Researcher: How does a small helical protein grip a surface where aromatic and aliphatic side chains lie among acidic residues and polar loops? That is the problem at this site on a GreA/GreB family elongation factor from Eubacteriales.

The target sequence, possibly just one domain, is: MISTLTKETHEKLISHLVDIEDKKDQLIEEYFPNPSKERSEFKELLSNYLNKINLLIKNVSIVEAAENDFPFVIVGSEVEVQDLENDDAFSFRIVPPFQDTLGSNDVSILSPVGRNLLLKKVNDQVIIKAPAGEFRYQIKSIKLNQLS

The starting 66-residue minibinder is: MSAEKRRLAIRIWFAVLSYASQKGVPEEKMYELFEKILELLGESEEEILSRLFREIDEWKERKRRQ

Modeller: It has to cover the greasy parts while leaving polar groups with partners or water. All structures and outcomes here are computed, not measured, with binding changes reflecting how a prediction model rates each variant's interface.

The binder's first helix runs from the target's acidic D83, E85 and D88, across F90 and F92, to S108 and L110. Its second helix meets the target's A130, P131 and A132. Each round is compared with the incumbent, the best design so far.

Researcher: What does the replacement S18Y do in the binder's first helix?

Modeller: It is expected to give a weaker binder. The serine sits against target V107 and S108 and hydrogen-bonds to the S108 backbone. With tyrosine there is no reliable placement of the binder, perhaps because a ring cannot fit so close to the target's main chain.

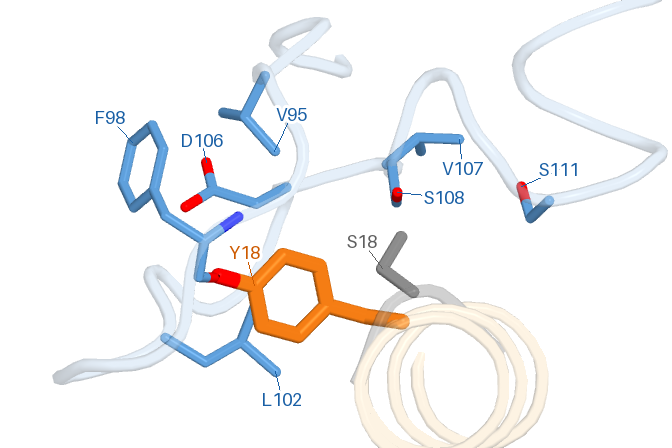
S18Y near target V107 and S108, with the old side chain gray, the new one orange and target residues blue. These views use one predicted model apiece and draw its polar contacts as dashes; the text follows the consensus of the predictions, so the two can differ.

Researcher: And S21E, a turn further along?

Modeller: The predicted effect is strongly negative. S21 nestles against target L110 and S111, whereas the glutamate variant has no dependable binding geometry. A longer, charged group may be hard to accommodate beside that leucine.

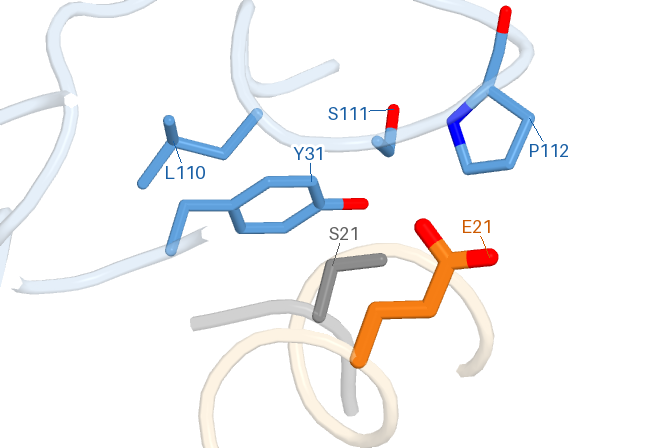
S21E with target L110, S111 and P112.

Researcher: What about R7K, near the start of that helix?

Modeller: It is superior by the score and becomes the incumbent. R7 forms a salt bridge with target D88; lysine touches D88 without that bridge and also reaches target F90. Binder R6 takes up the D88 bridge, leaving target D83 and F135, while binder F14 loses F90. The benefit may come from this rearrangement, though the contacts do not single out a cause.

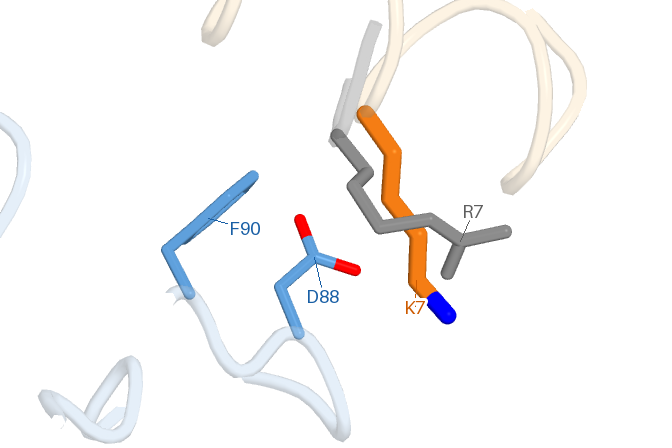
R7K beside target D88 and F90.

Researcher: Suppose K7Y and F14L in the first helix come with Y31F in the second.

Modeller: That combination is expected to be a weaker binder. Y7 keeps the lysine's neighbours, but binder R6 loses its D88 bridge. Leucine at 14 retains target V113 and I128 and adds F90, yet gives up the aromatic F92 and Y137. F31 holds target P131 but loses A130. Reduced aromatic packing is a plausible cost, although no replacement is isolated.

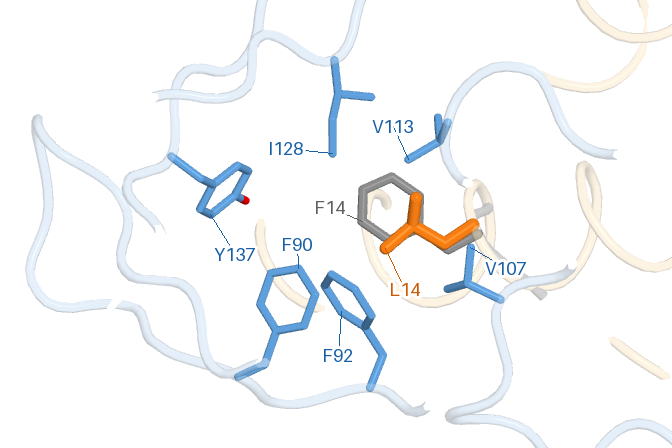
F14L among target F90, F92, V113 and Y137.

Researcher: How does R11A fare in the first helix?

Modeller: The predicted effect is negative. Arginine lies against target F90, while alanine makes no consistent contact. Both reach and positive charge disappear, and either could matter.

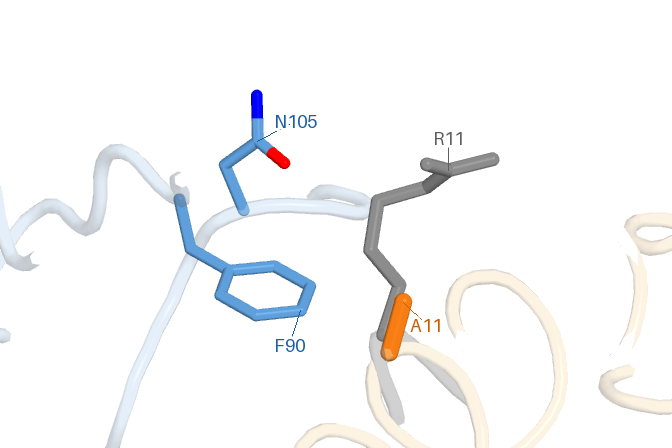
R11A near target F90 and N105.

Researcher: What happens with R6S, K7M and L17F together, all in the first helix?

Modeller: The variant is far inferior by the score. In the incumbent, R6 pairs with target D88, K7 touches D88 and F90, and L17 only grazes target S111 and V113. The variant cannot be placed with confidence. Removing two positive charges near an acid could be responsible, as could the added bulk at 17.

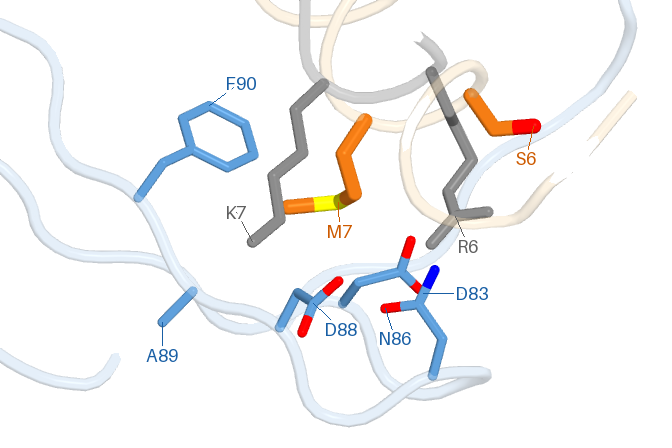
R6S and K7M near target D83, D88 and F90.

Researcher: And S18F?

Modeller: It is expected to be a much weaker binder. Phenylalanine cannot supply the serine's side-chain hydrogen bond to the target's S108 backbone, and no convincing complex emerges. Together with tyrosine, this suggests too little room for an aromatic ring.

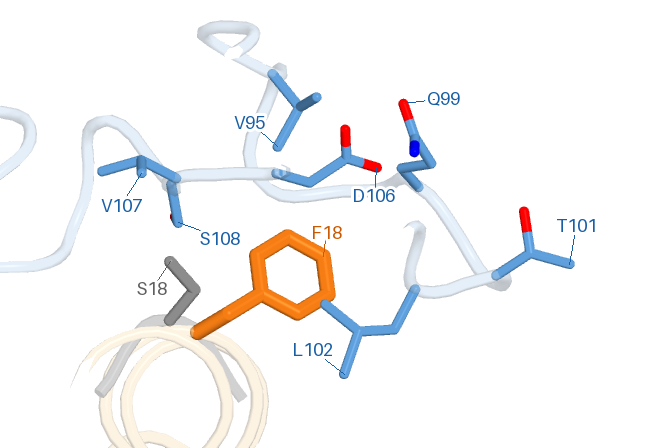
S18F beside target L102, V107 and S108.

Researcher: What does R6K do?

Modeller: Its predicted effect is negative. Arginine bridges to target D88, whereas lysine pairs with D83 and touches F135, much as the starting design's arginine does. The charge is unchanged, so the choice of acidic partner or arginine's broader hydrogen-bonding group may matter.

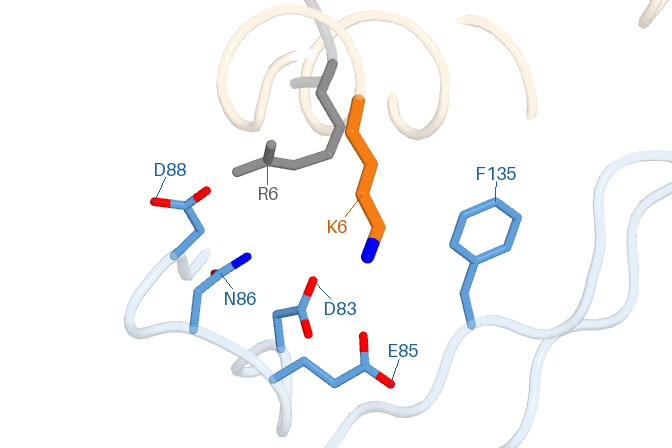
R6K with target D83, D88 and F135.

Researcher: How about S21D?

Modeller: It is far inferior by the score. The serine's fit against target L110 and S111 gives way to an uncertain binding arrangement. Both acids behave alike despite their different lengths, which points to a cost of burying negative charge, though both are also larger than serine.

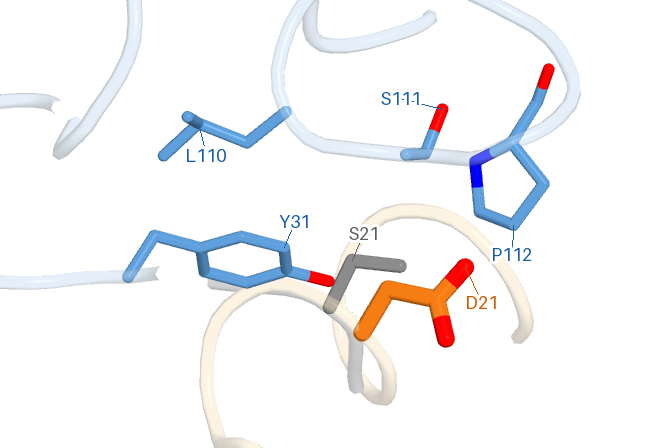
S21D near target L110, S111 and P112.

Researcher: Take K7R, A15N and Y31R, spanning the first two helices.

Modeller: Together they are expected to make a weaker binder. R7 regains its bridge to target D88 and keeps F90. Where alanine just brushes target S104, N15 rests against it and hydrogen-bonds to the G103 and D106 backbone. R31 bonds to the target's P131 backbone but loses A130. The contacts do not explain the decline; new hydrogen bonds need not repay the cost of stripping water from polar groups.

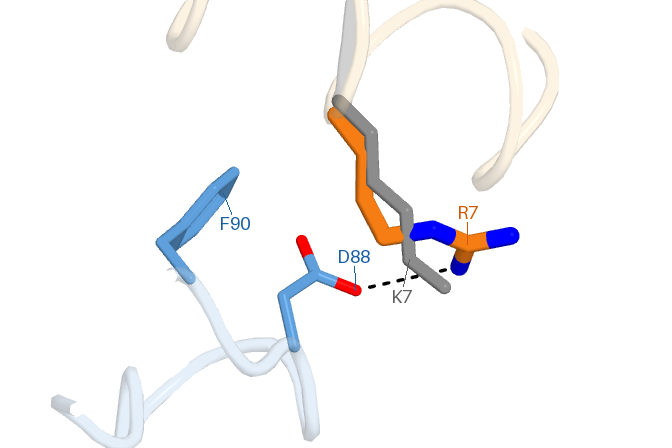
K7R against target D88 and F90.

Researcher: And R11N alone?

Modeller: The predicted effect is negative. Asparagine keeps the arginine's contact with target F90, and binder A15 and L17 gain contacts with target S104 and P112. Touching F90 is therefore not enough. Like alanine, asparagine lacks arginine's length and charge, which may be the shared cost.

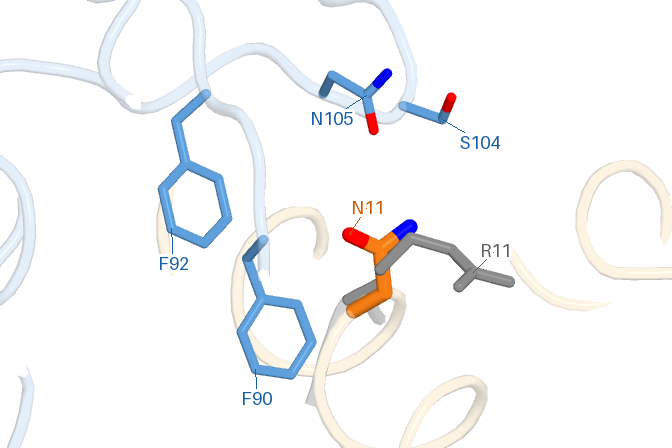
R11N near target F90, S104 and N105.

Researcher: What about Q22R, at the far end of the first helix?

Modeller: It is inferior by the score. Glutamine hydrogen-bonds to target S108 and the backbone of P97 and Q99. Arginine instead lies against the target's Y31, Q99 and D100, forming a salt bridge with D100. That ion pair apparently does not compensate for the neutral amide's close-fitting hydrogen bonds.

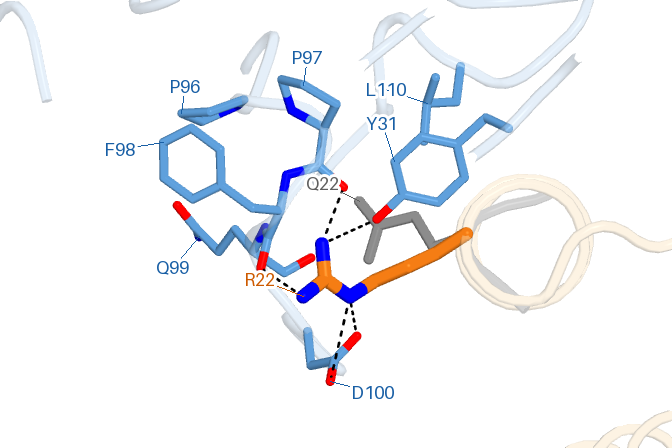
Q22R among target Y31, P97, Q99 and D100.

Researcher: Suppose R11Y and Y19F are combined with E45D in the third helix.

Modeller: That is expected to be a much weaker binder. In the incumbent, R11 meets target F90, Y19 meets L102, and E45 hydrogen-bonds to S104. The variant has no trustworthy docked position. Losing the charge at 11 or shortening the acid at 45 might contribute, but the three effects cannot be separated.

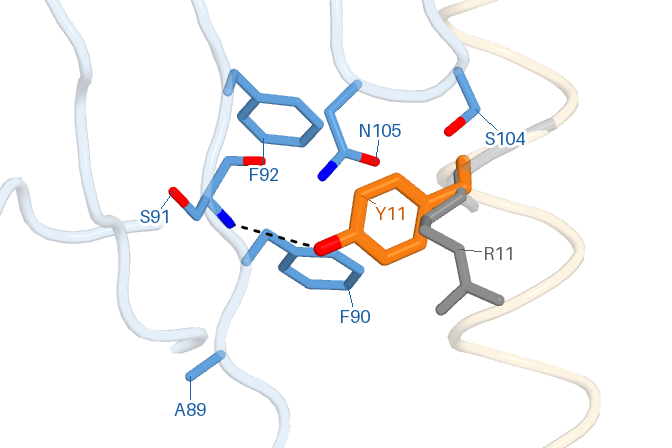
R11Y near target F90, F92 and N105.

Researcher: What does F34R do in the second helix?

Modeller: The predicted effect is strongly positive, and this becomes the incumbent, with K7 retained. Phenylalanine touches target P131 and A132; arginine touches only A132. Meanwhile, binder W13 gains a hydrogen bond to the P131 backbone, and both W13 and F14 reach target F135, though F14 loses I128. Arginine forms no salt bridge, so my inference is that a flexible, water-compatible residue here lets the first helix's aromatics settle better.

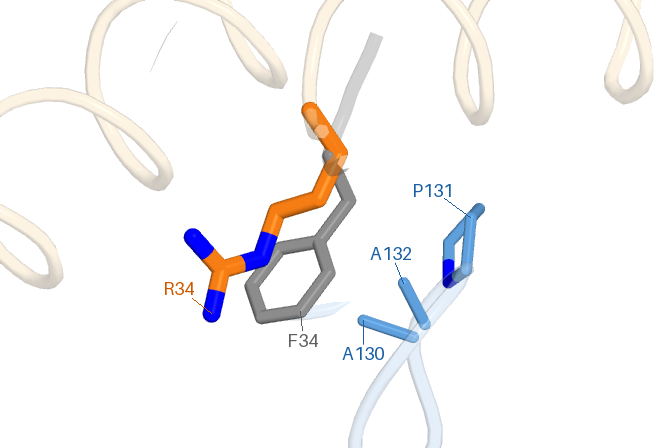
F34R beside target A130, P131 and A132.

Researcher: And Y31E, on the same helix?

Modeller: It is far inferior by the score. The binder's tyrosine covers target P131 and A132, whereas glutamate swaps these for a salt bridge with target K129. Binder W13 loses its P131 hydrogen bond, and both W13 and F14 leave F135. The tyrosine probably supports that whole arrangement in a way the ion pair cannot.

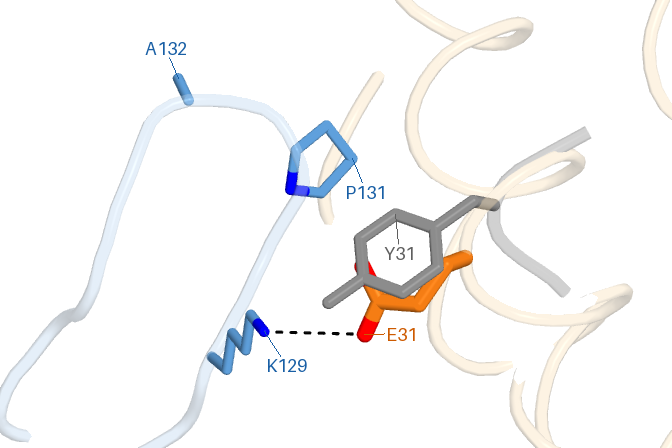
Y31E with target K129, P131 and A132.

Researcher: How does R11K compare?

Modeller: The predicted effect is about neutral, so the incumbent keeps R11. Lysine exchanges the contact with target F90 for a hydrogen bond to N105. Set beside alanine and asparagine, which are compared with an earlier incumbent, this suggests that a long, positive side chain matters more than its exact partner.

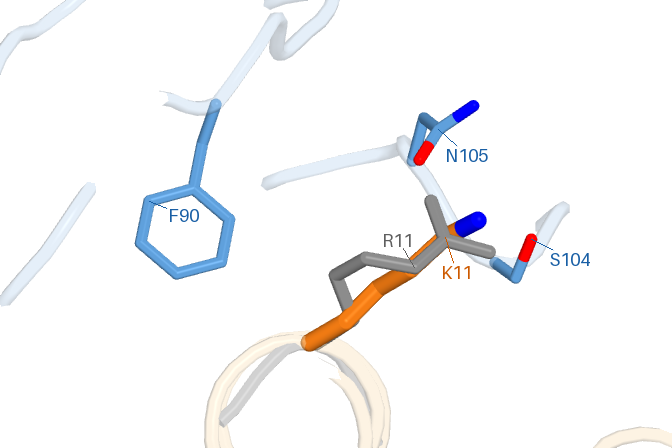
R11K near target F90, S104 and N105.

Researcher: What happens with Q22E?

Modeller: It is expected to be a much weaker binder. Glutamate keeps the hydrogen bond to target S108 and adds one to the F98 backbone, but loses glutamine's packing with P97 and L110. Binder W13 also shifts from target P131 and F135 to K129. The two side chains are similar in shape, so the added charge or the missing amide donor is the likely problem.

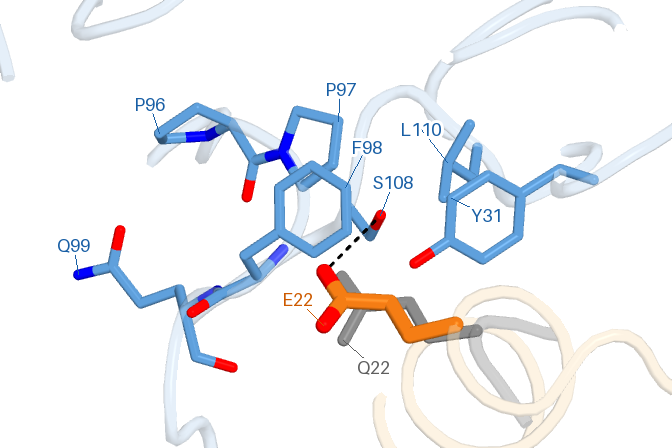
Q22E among target P97, F98, S108 and L110.

Researcher: And K7R, I10T and Y19K together in the first helix?

Modeller: The predicted effect is positive, and all three enter the incumbent. R7 adds a salt bridge to target D88 while keeping F90. Threonine at 10 retains the isoleucine's F90 contact but loses F135, and lysine at 19 lies against target L102 as tyrosine does. Binder R6 gains target N86, while R11 loses its packing with F90 and E45 its packing with S104. More positive charge may suit this acidic surface, but no single replacement earns the credit, particularly as lysine is preferred at 7 in the starting background.

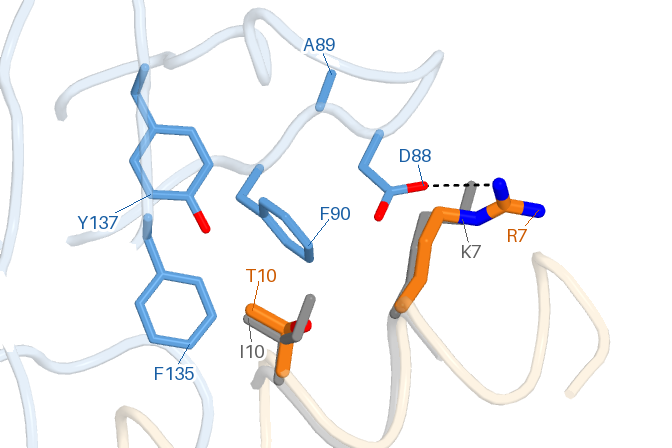
K7R and I10T near target D88, F90 and F135.

Researcher: Which design comes out best overall?

Modeller: This incumbent, which is expected to be a much stronger binder than the start and has a confidently predicted interface. It carries I10T, Y19K and F34R, with position 7 back to arginine.

Its sequence is: MSAEKRRLATRIWFAVLSKASQKGVPEEKMYELREKILELLGESEEEILSRLFREIDEWKERKRRQ

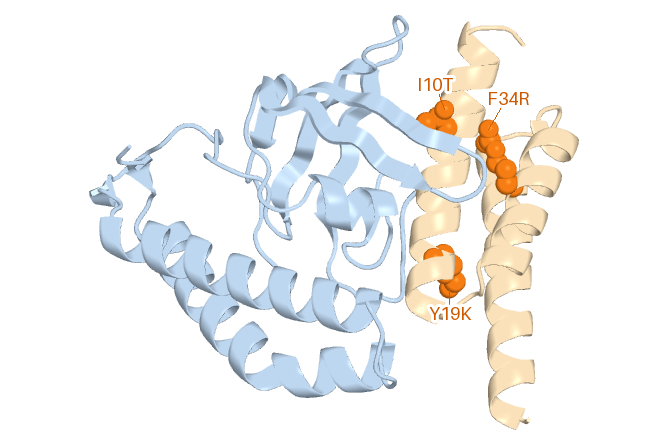
The final complex, with the target pale blue, the binder pale orange and side chains that differ from the start as orange spheres.

Researcher: So what does this target want from a binder?

Modeller: The predictions favor positive side chains facing target D88, with arginine at binder position 6 and arginine or lysine at 7 depending on the surroundings. A long, positive residue also suits 11. In the middle, the best design sets W13 against target P131 and F135, and F14 against F92, V113, F135 and Y137, although neither binder residue is varied alone. Beside target P131 and A132, the predictions favor tyrosine at binder 31 and arginine over phenylalanine at 34. Threonine at 10 and lysine at 19 are supported only in combination.

Around target S108 and L110, they favor small serines at binder 18 and 21 and neutral glutamine at 22. They argue against aromatic rings at 18, acids at 21, either charge at 22, and giving up the fit of binder Q22 or Y31 for a new salt bridge.